# Shaping a minibinder against a helix-turn-helix protein

This site asks a binder to cover an oily patch of methionine, leucine and aromatic side chains while accommodating the arginines, glutamates and exposed backbone around it. Burying hydrocarbon is generally favorable, but polar groups that lose their water need new partners. The target is a sigma factor-like helix-turn-helix DNA-binding protein from Actinoplanes, possibly a single domain of it.

Target sequence: MPTRQETRRPPMEQMLRRLPARHREVLVATYFQGRTTGEAARLLGLPPASVKMRLYEAMRELADMRIC

Starting minibinder of 93 residues: SREELRRLLERLSREASRVEEEIDRMRDPEERRRAAEAFLREAARRLSERVGPGSPPMRPVRDIARGPPDFSASIIITIAGYSLEYLARKAAQ

Predicted complex (target, then binder):
Amino acid sequence: MPTRQETRRPPMEQMLRRLPARHREVLVATYFQGRTTGEAARLLGLPPASVKMRLYEAMRELADMRIC
Amino acid sequence: SREELRRLLERLSREASRVEEEIDRMRDPEERRRAAEAFLREAARRLSERVGPGSPPMRPVRDIARGPPDFSASIIITIAGYSLEYLARKAAQ
């Protein structure tokens, strides 16, 4: 029964590589770099609703990456 | 100092990983959420001793805690852990 590396979240670098670019950029702009969704929307040239939707989708992808 | 902040962020990232493991073993969704919120509240308290409440290291901790009620506590902690790790690397530059 695996009890160590493969049953939890992947290393940050692997996680970033596995995310689609559109999801990665909003995750980095907001949670990693400390911007609000409004600030990230202006930076990325996206509507704020799109940033929020992409963040929700990124969270779902992270959940799938943690499945063991 | 920046080095003290970096070390705190690294410790908090490791603590987030341990909390994630604990939450994964819990069955009650409310217990899981309480554990995640307790960690984020304590992390925010310790960070505020080093930086102001509106500083960049505080935003991920505060914003993540306000996620949807039915969103997985494990994902909340996972994002917190990644954010703390990222901020620690930035503090080292």

All structures and outcomes here come from computation, and none has been measured. Each mutant is built on and compared with the baseline, the best design so far. Residues belong to the binder unless marked as the target's.

## 1. Pro56→Val, Gly67→Asp and Ile79→Val

Together, Pro56→Val, Gly67→Asp and Ile79→Val are predicted to destabilize the complex. Pro56 and Gly67 in helix 3 have no lasting contacts, whereas Ile79 in helix 4 rests against target Tyr31, Met59 and Leu62. Valine may underfill that space, but the mutant cannot be placed reliably and no substitution is isolated.

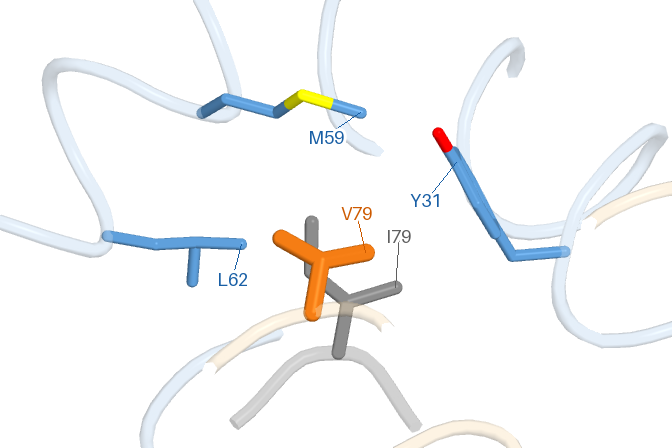
Ile79→Val, with the old side chain in gray, the new one in orange and target Tyr31, Met59 and Leu62 in blue. Only one of the repeated predictions is pictured each time, with dashes for its possible hydrogen bonds; some don't hold up in repeat predictions, and the text doesn't count them.

## 2. Glu20→Tyr

With Glu20→Tyr in helix 1, predicted affinity is lower. The glutamate forms salt bridges with target Arg9 and Arg66, which neutral tyrosine cannot replace. Lost charge pairing is a plausible cause, though the mutant's binding geometry is uncertain.

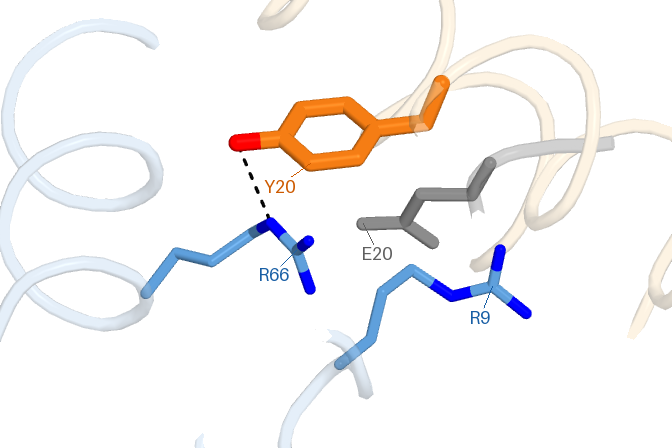
Glu20→Tyr beside target Arg9 and Arg66.

## 3. Tyr82→Leu

Computed binding goes down with Tyr82→Leu in helix 4. Tyrosine lies against target Arg9, Met12, Met15 and Phe32 and hydrogen-bonds to the backbone of target Pro10. No dependable arrangement emerges for the mutant, but leucine has no hydroxyl and probably lacks the reach to span this surface.

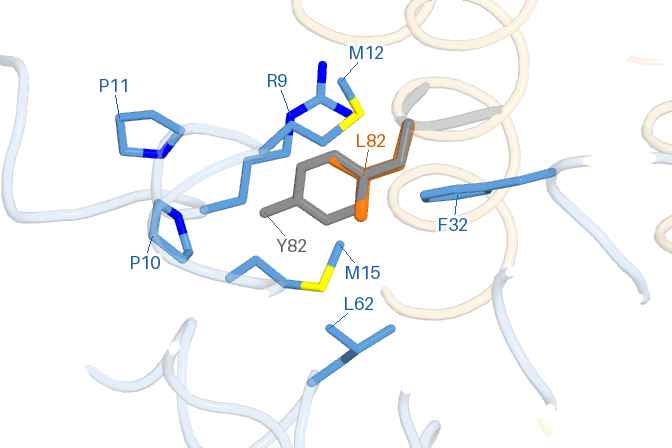
Tyr82→Leu laid onto the earlier design's pose, with target Arg9, Pro10, Met12, Met15 and Phe32.

## 4. Pro60→Ala, Asp63→Asn and Gly67→Asp

Combining Pro60→Ala, Asp63→Asn and Gly67→Asp in helix 3 makes the modelled interaction much stronger. Where Asp63 has no stable partner, Asn63 hydrogen-bonds to the backbone of target Thr30 and Arg35 and leans on target Tyr31. Ala60 only grazes the target, and Asp67 makes no lasting contact.

Unlike aspartate, asparagine can donate hydrogen bonds from its side chain, and removing proline may regularize the helix, but the credit cannot be divided. This mutant becomes the baseline.

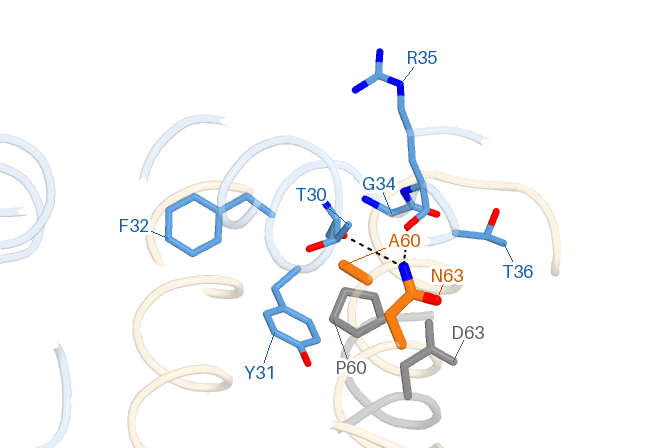
Asp63→Asn and Pro60→Ala near target Thr30, Tyr31, Gly34 and Arg35.

## 5. Ser17→Asn, Ala60→Met and Leu87→Tyr

With Ser17→Asn, Ala60→Met and Leu87→Tyr, predicted affinity is far lower. Asn17 in helix 1 keeps the hydrogen bond to target Arg9. Met60 now meets target Tyr31, while Tyr87 in helix 4 bonds to that residue's backbone and covers target Phe32. However, Asn63 loses its contacts with target Thr30 and Tyr31, so the added bulk may displace existing interactions.

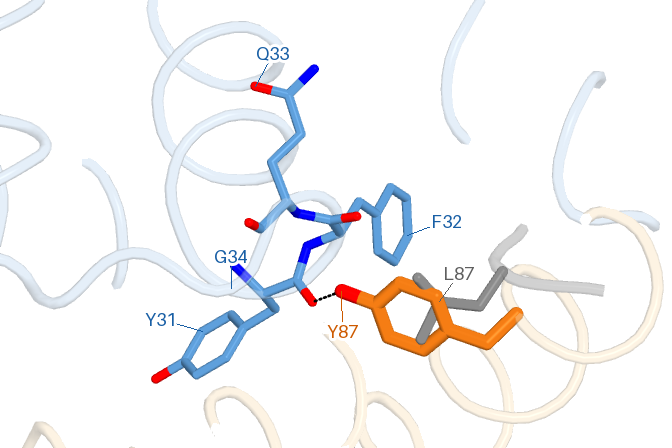
Leu87→Tyr with target Tyr31, Phe32, Gln33 and Gly34.

## 6. Arg59→His

Arg59→His in helix 3 is predicted to destabilize the complex. Histidine still touches target Gly34, but loses arginine's hydrogen bond to that backbone and its salt bridge with target Glu39. A shorter, mostly neutral side chain seems unable to serve both partners.

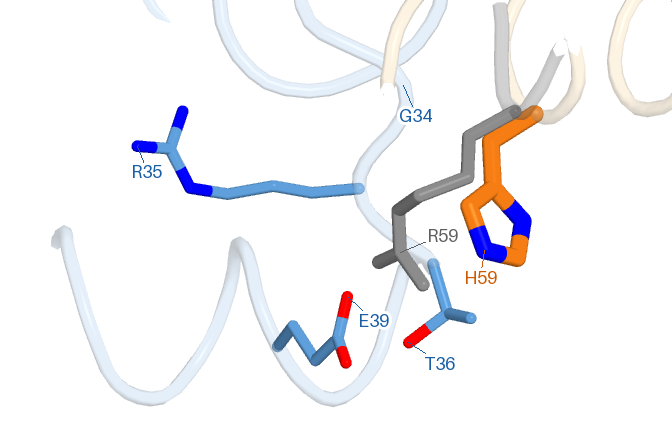
Arg59→His alongside target Gly34, Arg35, Thr36 and Glu39.

## 7. Glu20→Thr, Ile64→Tyr and Tyr82→Val

After Glu20→Thr, Ile64→Tyr and Tyr82→Val, computed binding goes down sharply. The substitutions remove the charge facing target Arg9 and Arg66, enlarge a helix 3 residue already against target Tyr31, and take away Tyr82's ring and hydroxyl. Any of these could matter, and the mutant has no trustworthy placement to distinguish them.

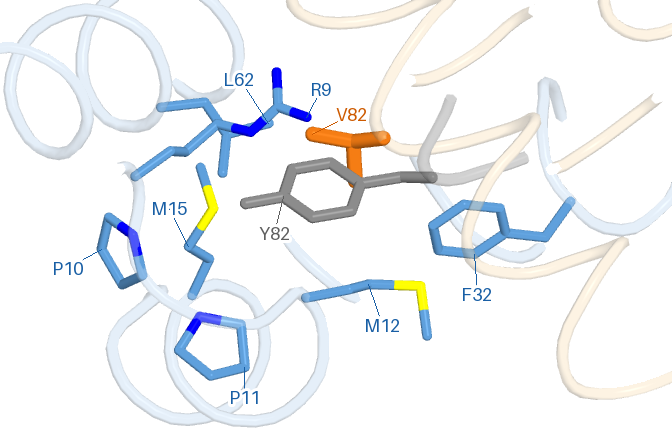
Tyr82→Val among target Arg9, Pro10, Met12, Met15 and Phe32.

## 8. Pro56→Val

On its own, Pro56→Val is predicted to stabilize the complex greatly. Proline only brushes target Gln33 and Gly34, whereas valine settles against that glutamine. Farther away, Asp24 in helix 1 gains packing and a salt bridge with target Arg8, suggesting a subtle reseating of the binder.

Val56 joins the baseline. Both it and Asp67 were in the first mutant, which casts suspicion on Ile79→Val there, although the backgrounds differ.

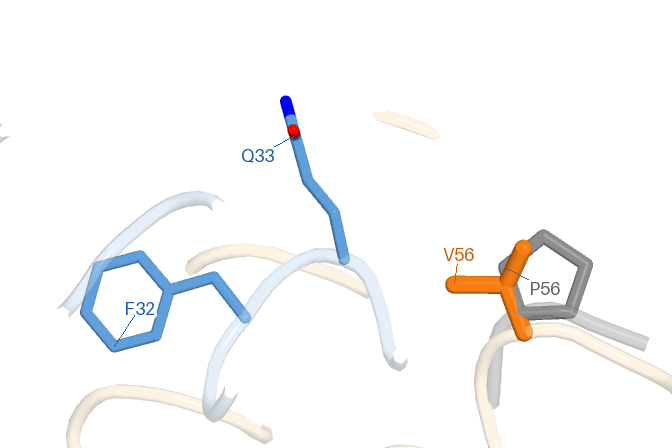
Pro56→Val next to target Phe32 and Gln33.

## 9. Ala60→Trp

Ala60→Trp makes the modelled interaction much weaker. Despite its size, tryptophan only skims target Tyr31 and Gly34. Pro69 and Phe71 gain contacts, but Asn63 loses target Thr30 and Tyr31, and Thr78 loses a backbone hydrogen bond to target Arg9. The large ring probably keeps helix 3 from seating closely.

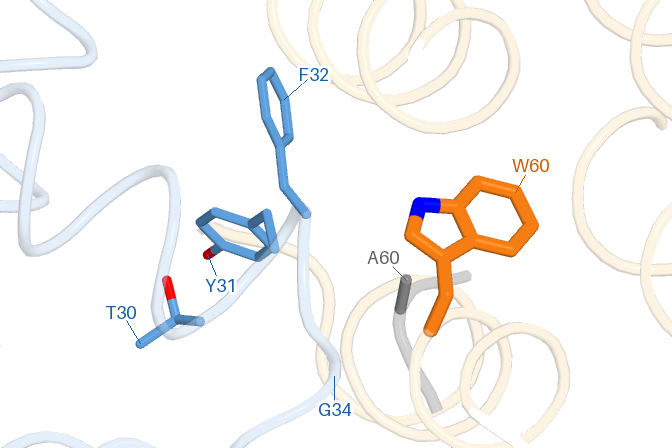
Ala60→Trp with target Thr30, Tyr31, Phe32 and Gly34.

## 10. Arg89→Met

For Arg89→Met in helix 4, predicted affinity is much lower. Arginine lies along target Met12 and forms a salt bridge with target Glu13, while methionine holds neither. Asn63, Ile79 and Tyr86 also lose contacts, so this polar link may help position the wider interface.

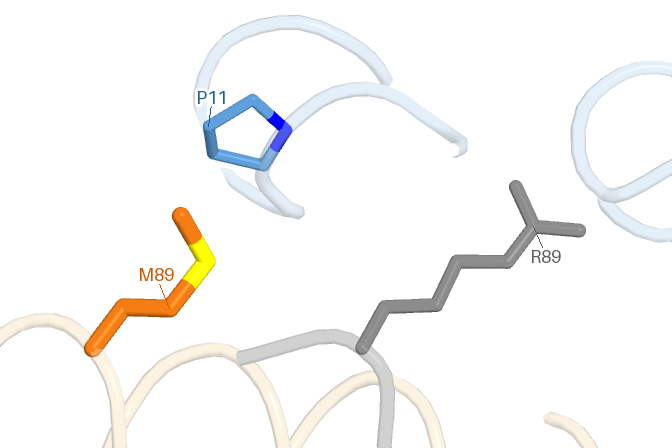
Arg89→Met near target Pro11, with the old binder laid onto the new pose.

## 11. Arg89→Tyr

With Arg89→Tyr, computed binding goes down. Tyrosine keeps neither contact with target Met12 and Glu13, and Asp24 stops packing against target Arg8. A hydroxyl could in principle bond to glutamate, but the rigid ring apparently does not deliver it there.

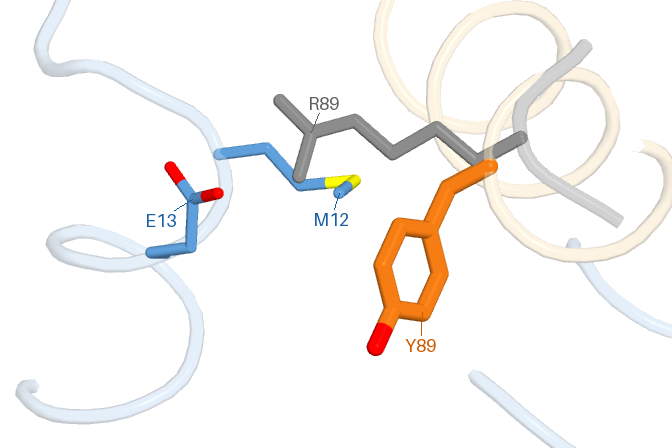
Arg89→Tyr beside target Met12 and Glu13.

## 12. Phe71→His, Tyr82→Leu and Tyr86→His

Together, Phe71→His, Tyr82→Leu and Tyr86→His are predicted to destabilize the complex severely. Loop residue 71 lets go of target Tyr56 and Met59. Leu82 retains only target Met12 and Phe32, losing the backbone hydrogen bond, and His86 in helix 4 keeps its bond to target Gln33 but loses target Met12. Reduced aromatic coverage is a likely cause, though each substitution's share is unknown.

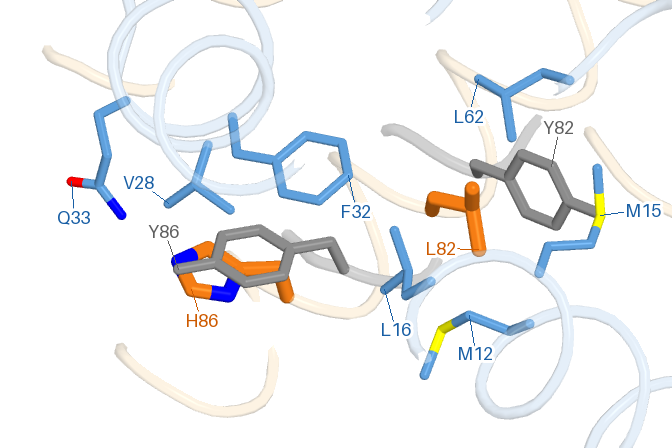
Tyr82→Leu and Tyr86→His with target Met12, Met15, Phe32, Gln33 and Leu62.

## 13. Phe71→Leu, Glu85→Met and Arg89→Met

With Phe71→Leu, Glu85→Met and Arg89→Met, the modelled interaction gets far weaker, and no reliable binding mode appears. Replacing Glu85 in helix 4 removes a negative charge near target Glu13, which might be expected to help. Any benefit is hidden in a mutant that also lacks Phe71's ring and carries Arg89→Met, already costly alone.

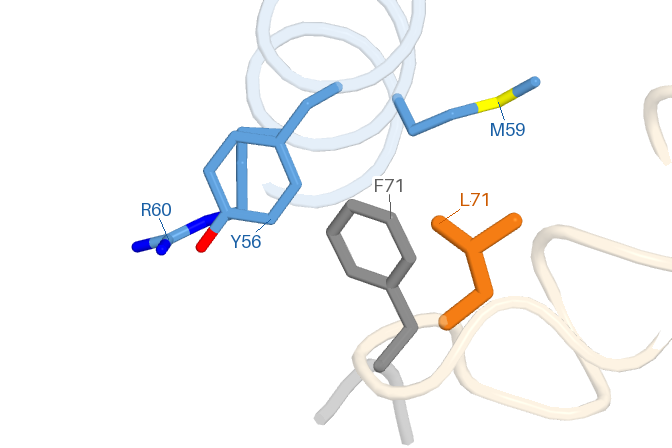
Phe71→Leu near target Tyr56, Met59 and Arg60.

## 14. Tyr86→Lys

Tyr86→Lys sends computed binding down steeply. Tyrosine covers target Met12, Phe32 and Gln33 and hydrogen-bonds to the glutamine. The mutant's position on the target is unresolved, but a flexible, charged lysine is probably a poor substitute on this largely nonpolar surface.

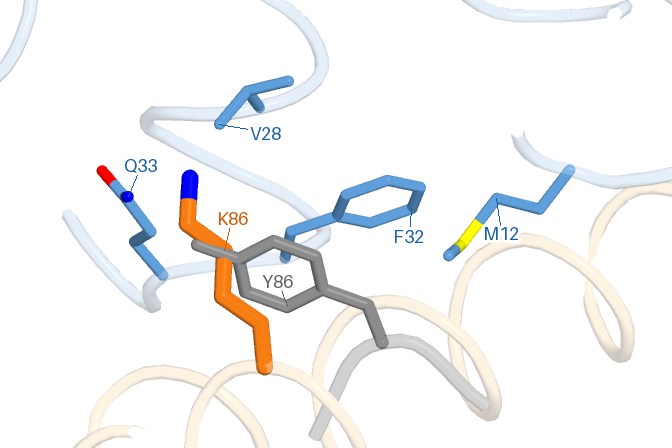
Tyr86→Lys laid onto the earlier design's pose, with target Met12, Val28, Phe32 and Gln33.

## 15. Ala60→Ser

Ala60→Ser leaves predicted affinity essentially unchanged. Serine gains a hydrogen bond to the backbone of target Tyr31, but Ser83 loses its own, and Asn63 loses target Thr30 and Tyr31. Phe71 also picks up target Arg60. Gains and losses appear to cancel, and the baseline keeps alanine.

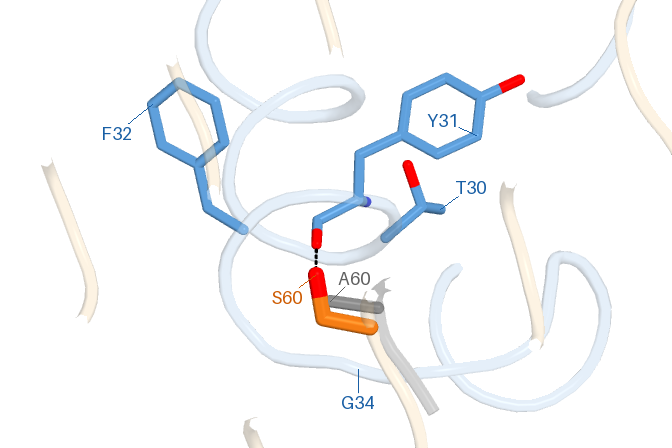
Ala60→Ser alongside target Thr30, Tyr31, Phe32 and Gly34.

## 16. Arg89→Gln

After Arg89→Gln, computed binding holds about level. Glutamine replaces the salt bridge to target Glu13 with a hydrogen bond. Since methionine and tyrosine both miss that partner, a polar contact seems to matter more than positive charge itself. Arg89 stays.

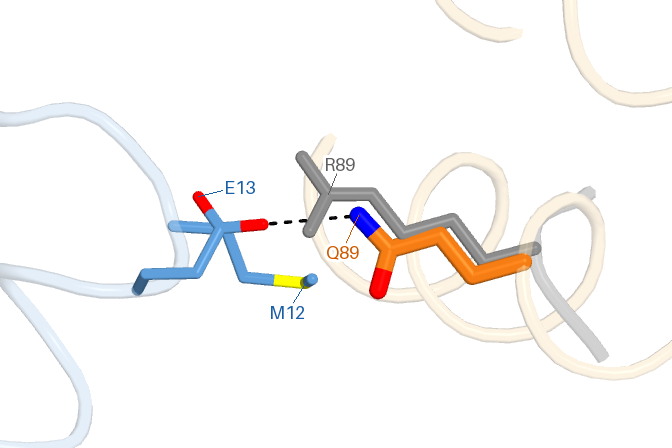
Arg89→Gln with target Met12 and Glu13.

## 17. Ile77→Val

With Ile77→Val in helix 4, the modelled interaction is about as strong as before. Isoleucine has only glancing contact with target Arg9 and valine has no persistent partner, so the missing carbon probably contributes little. The baseline retains Ile77.

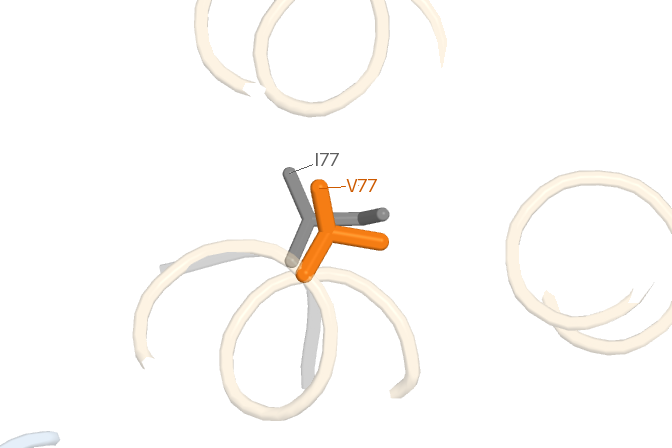
Ile77→Val, with no target residue close enough to be drawn.

## 18. Ile79→Trp

For Ile79→Trp, predicted affinity is far lower. Tryptophan keeps isoleucine's contacts with target Leu27, Tyr31, Met59 and Leu62 and adds target Met15. Yet Asp24 separates from target Arg8, and Tyr86 loses its hydrogen bond to target Gln33. The ring may overfill the pocket and disturb the interface around it.

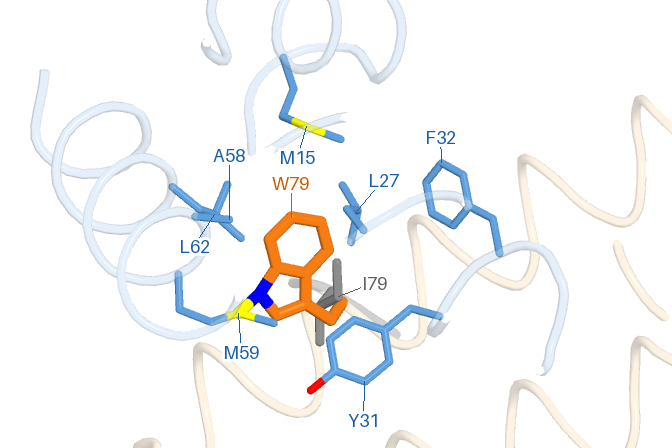
Ile79→Trp among target Met15, Leu27, Tyr31, Met59 and Leu62.

## 19. Pro68→Glu

Pro68→Glu in helix 3 is predicted to stabilize the complex and is carried forward. Neither residue has a lasting target contact, and Asp24 loses packing against target Arg8, so the contacts do not explain the gain. Replacing proline may favor the local helical shape.

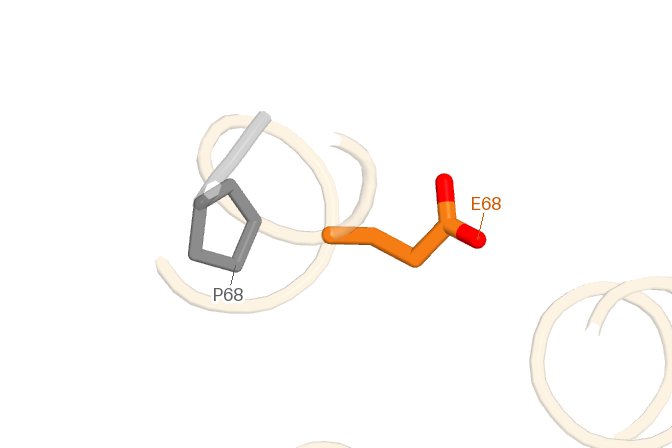
Pro68→Glu, with the old binder laid onto the new pose and no target residue near enough to draw.

## The resulting design

The best design overall carries Pro56→Val, Pro60→Ala, Asp63→Asn, Gly67→Asp and Pro68→Glu. Its predicted affinity is far higher than the starting design's, and its interface is modelled with confidence.

Final sequence: SREELRRLLERLSREASRVEEEIDRMRDPEERRRAAEAFLREAARRLSERVGPGSVPMRAVRNIARDEPDFSASIIITIAGYSLEYLARKAAQ

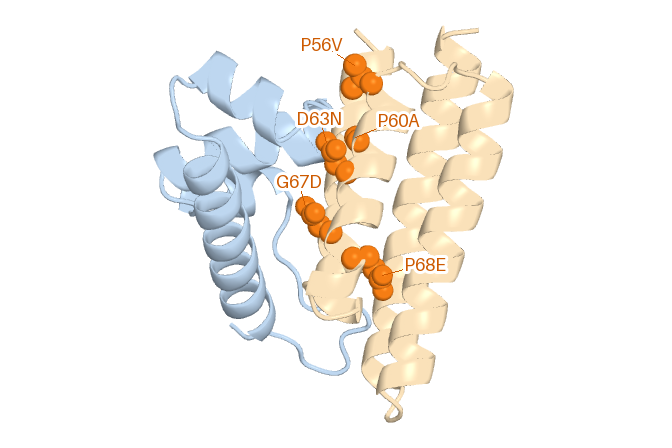
The whole final complex, with the target in pale blue, the binder in pale orange and side chains that differ from the start as orange spheres.

## What this target wants from a binder

The predictions favor a closely fitted hydrophobic center on helix 4. Medium-sized Ile79 suits the pocket of target Leu27, Tyr31, Met59 and Leu62, while Tyr82 and Tyr86 combine broad rings with hydrogen bonds around target Phe32. Phe71 extends the coverage to target Tyr56 and Met59, although it is never changed alone.

At the rim, they favor complementary polar groups: acidic Glu20 for target Arg9 and Arg66, long, basic Arg59 for target Glu39, and arginine or glutamine at position 89 for target Glu13.

Along helix 3, they favor replacing the prolines, with valine at 56, glutamate at 68 and a small alanine or serine at 60. Asn63 bonds to the target backbone, and Asp67 bonds to target Tyr31 in the final model, though their benefit is never separated from that of Ala60.

The predictions argue against bulk at positions 60 and 79, removing the tyrosines at 82 and 86, and abandoning polar partners at the rim. An added contact is unlikely to raise predicted affinity if it dislodges those already in place.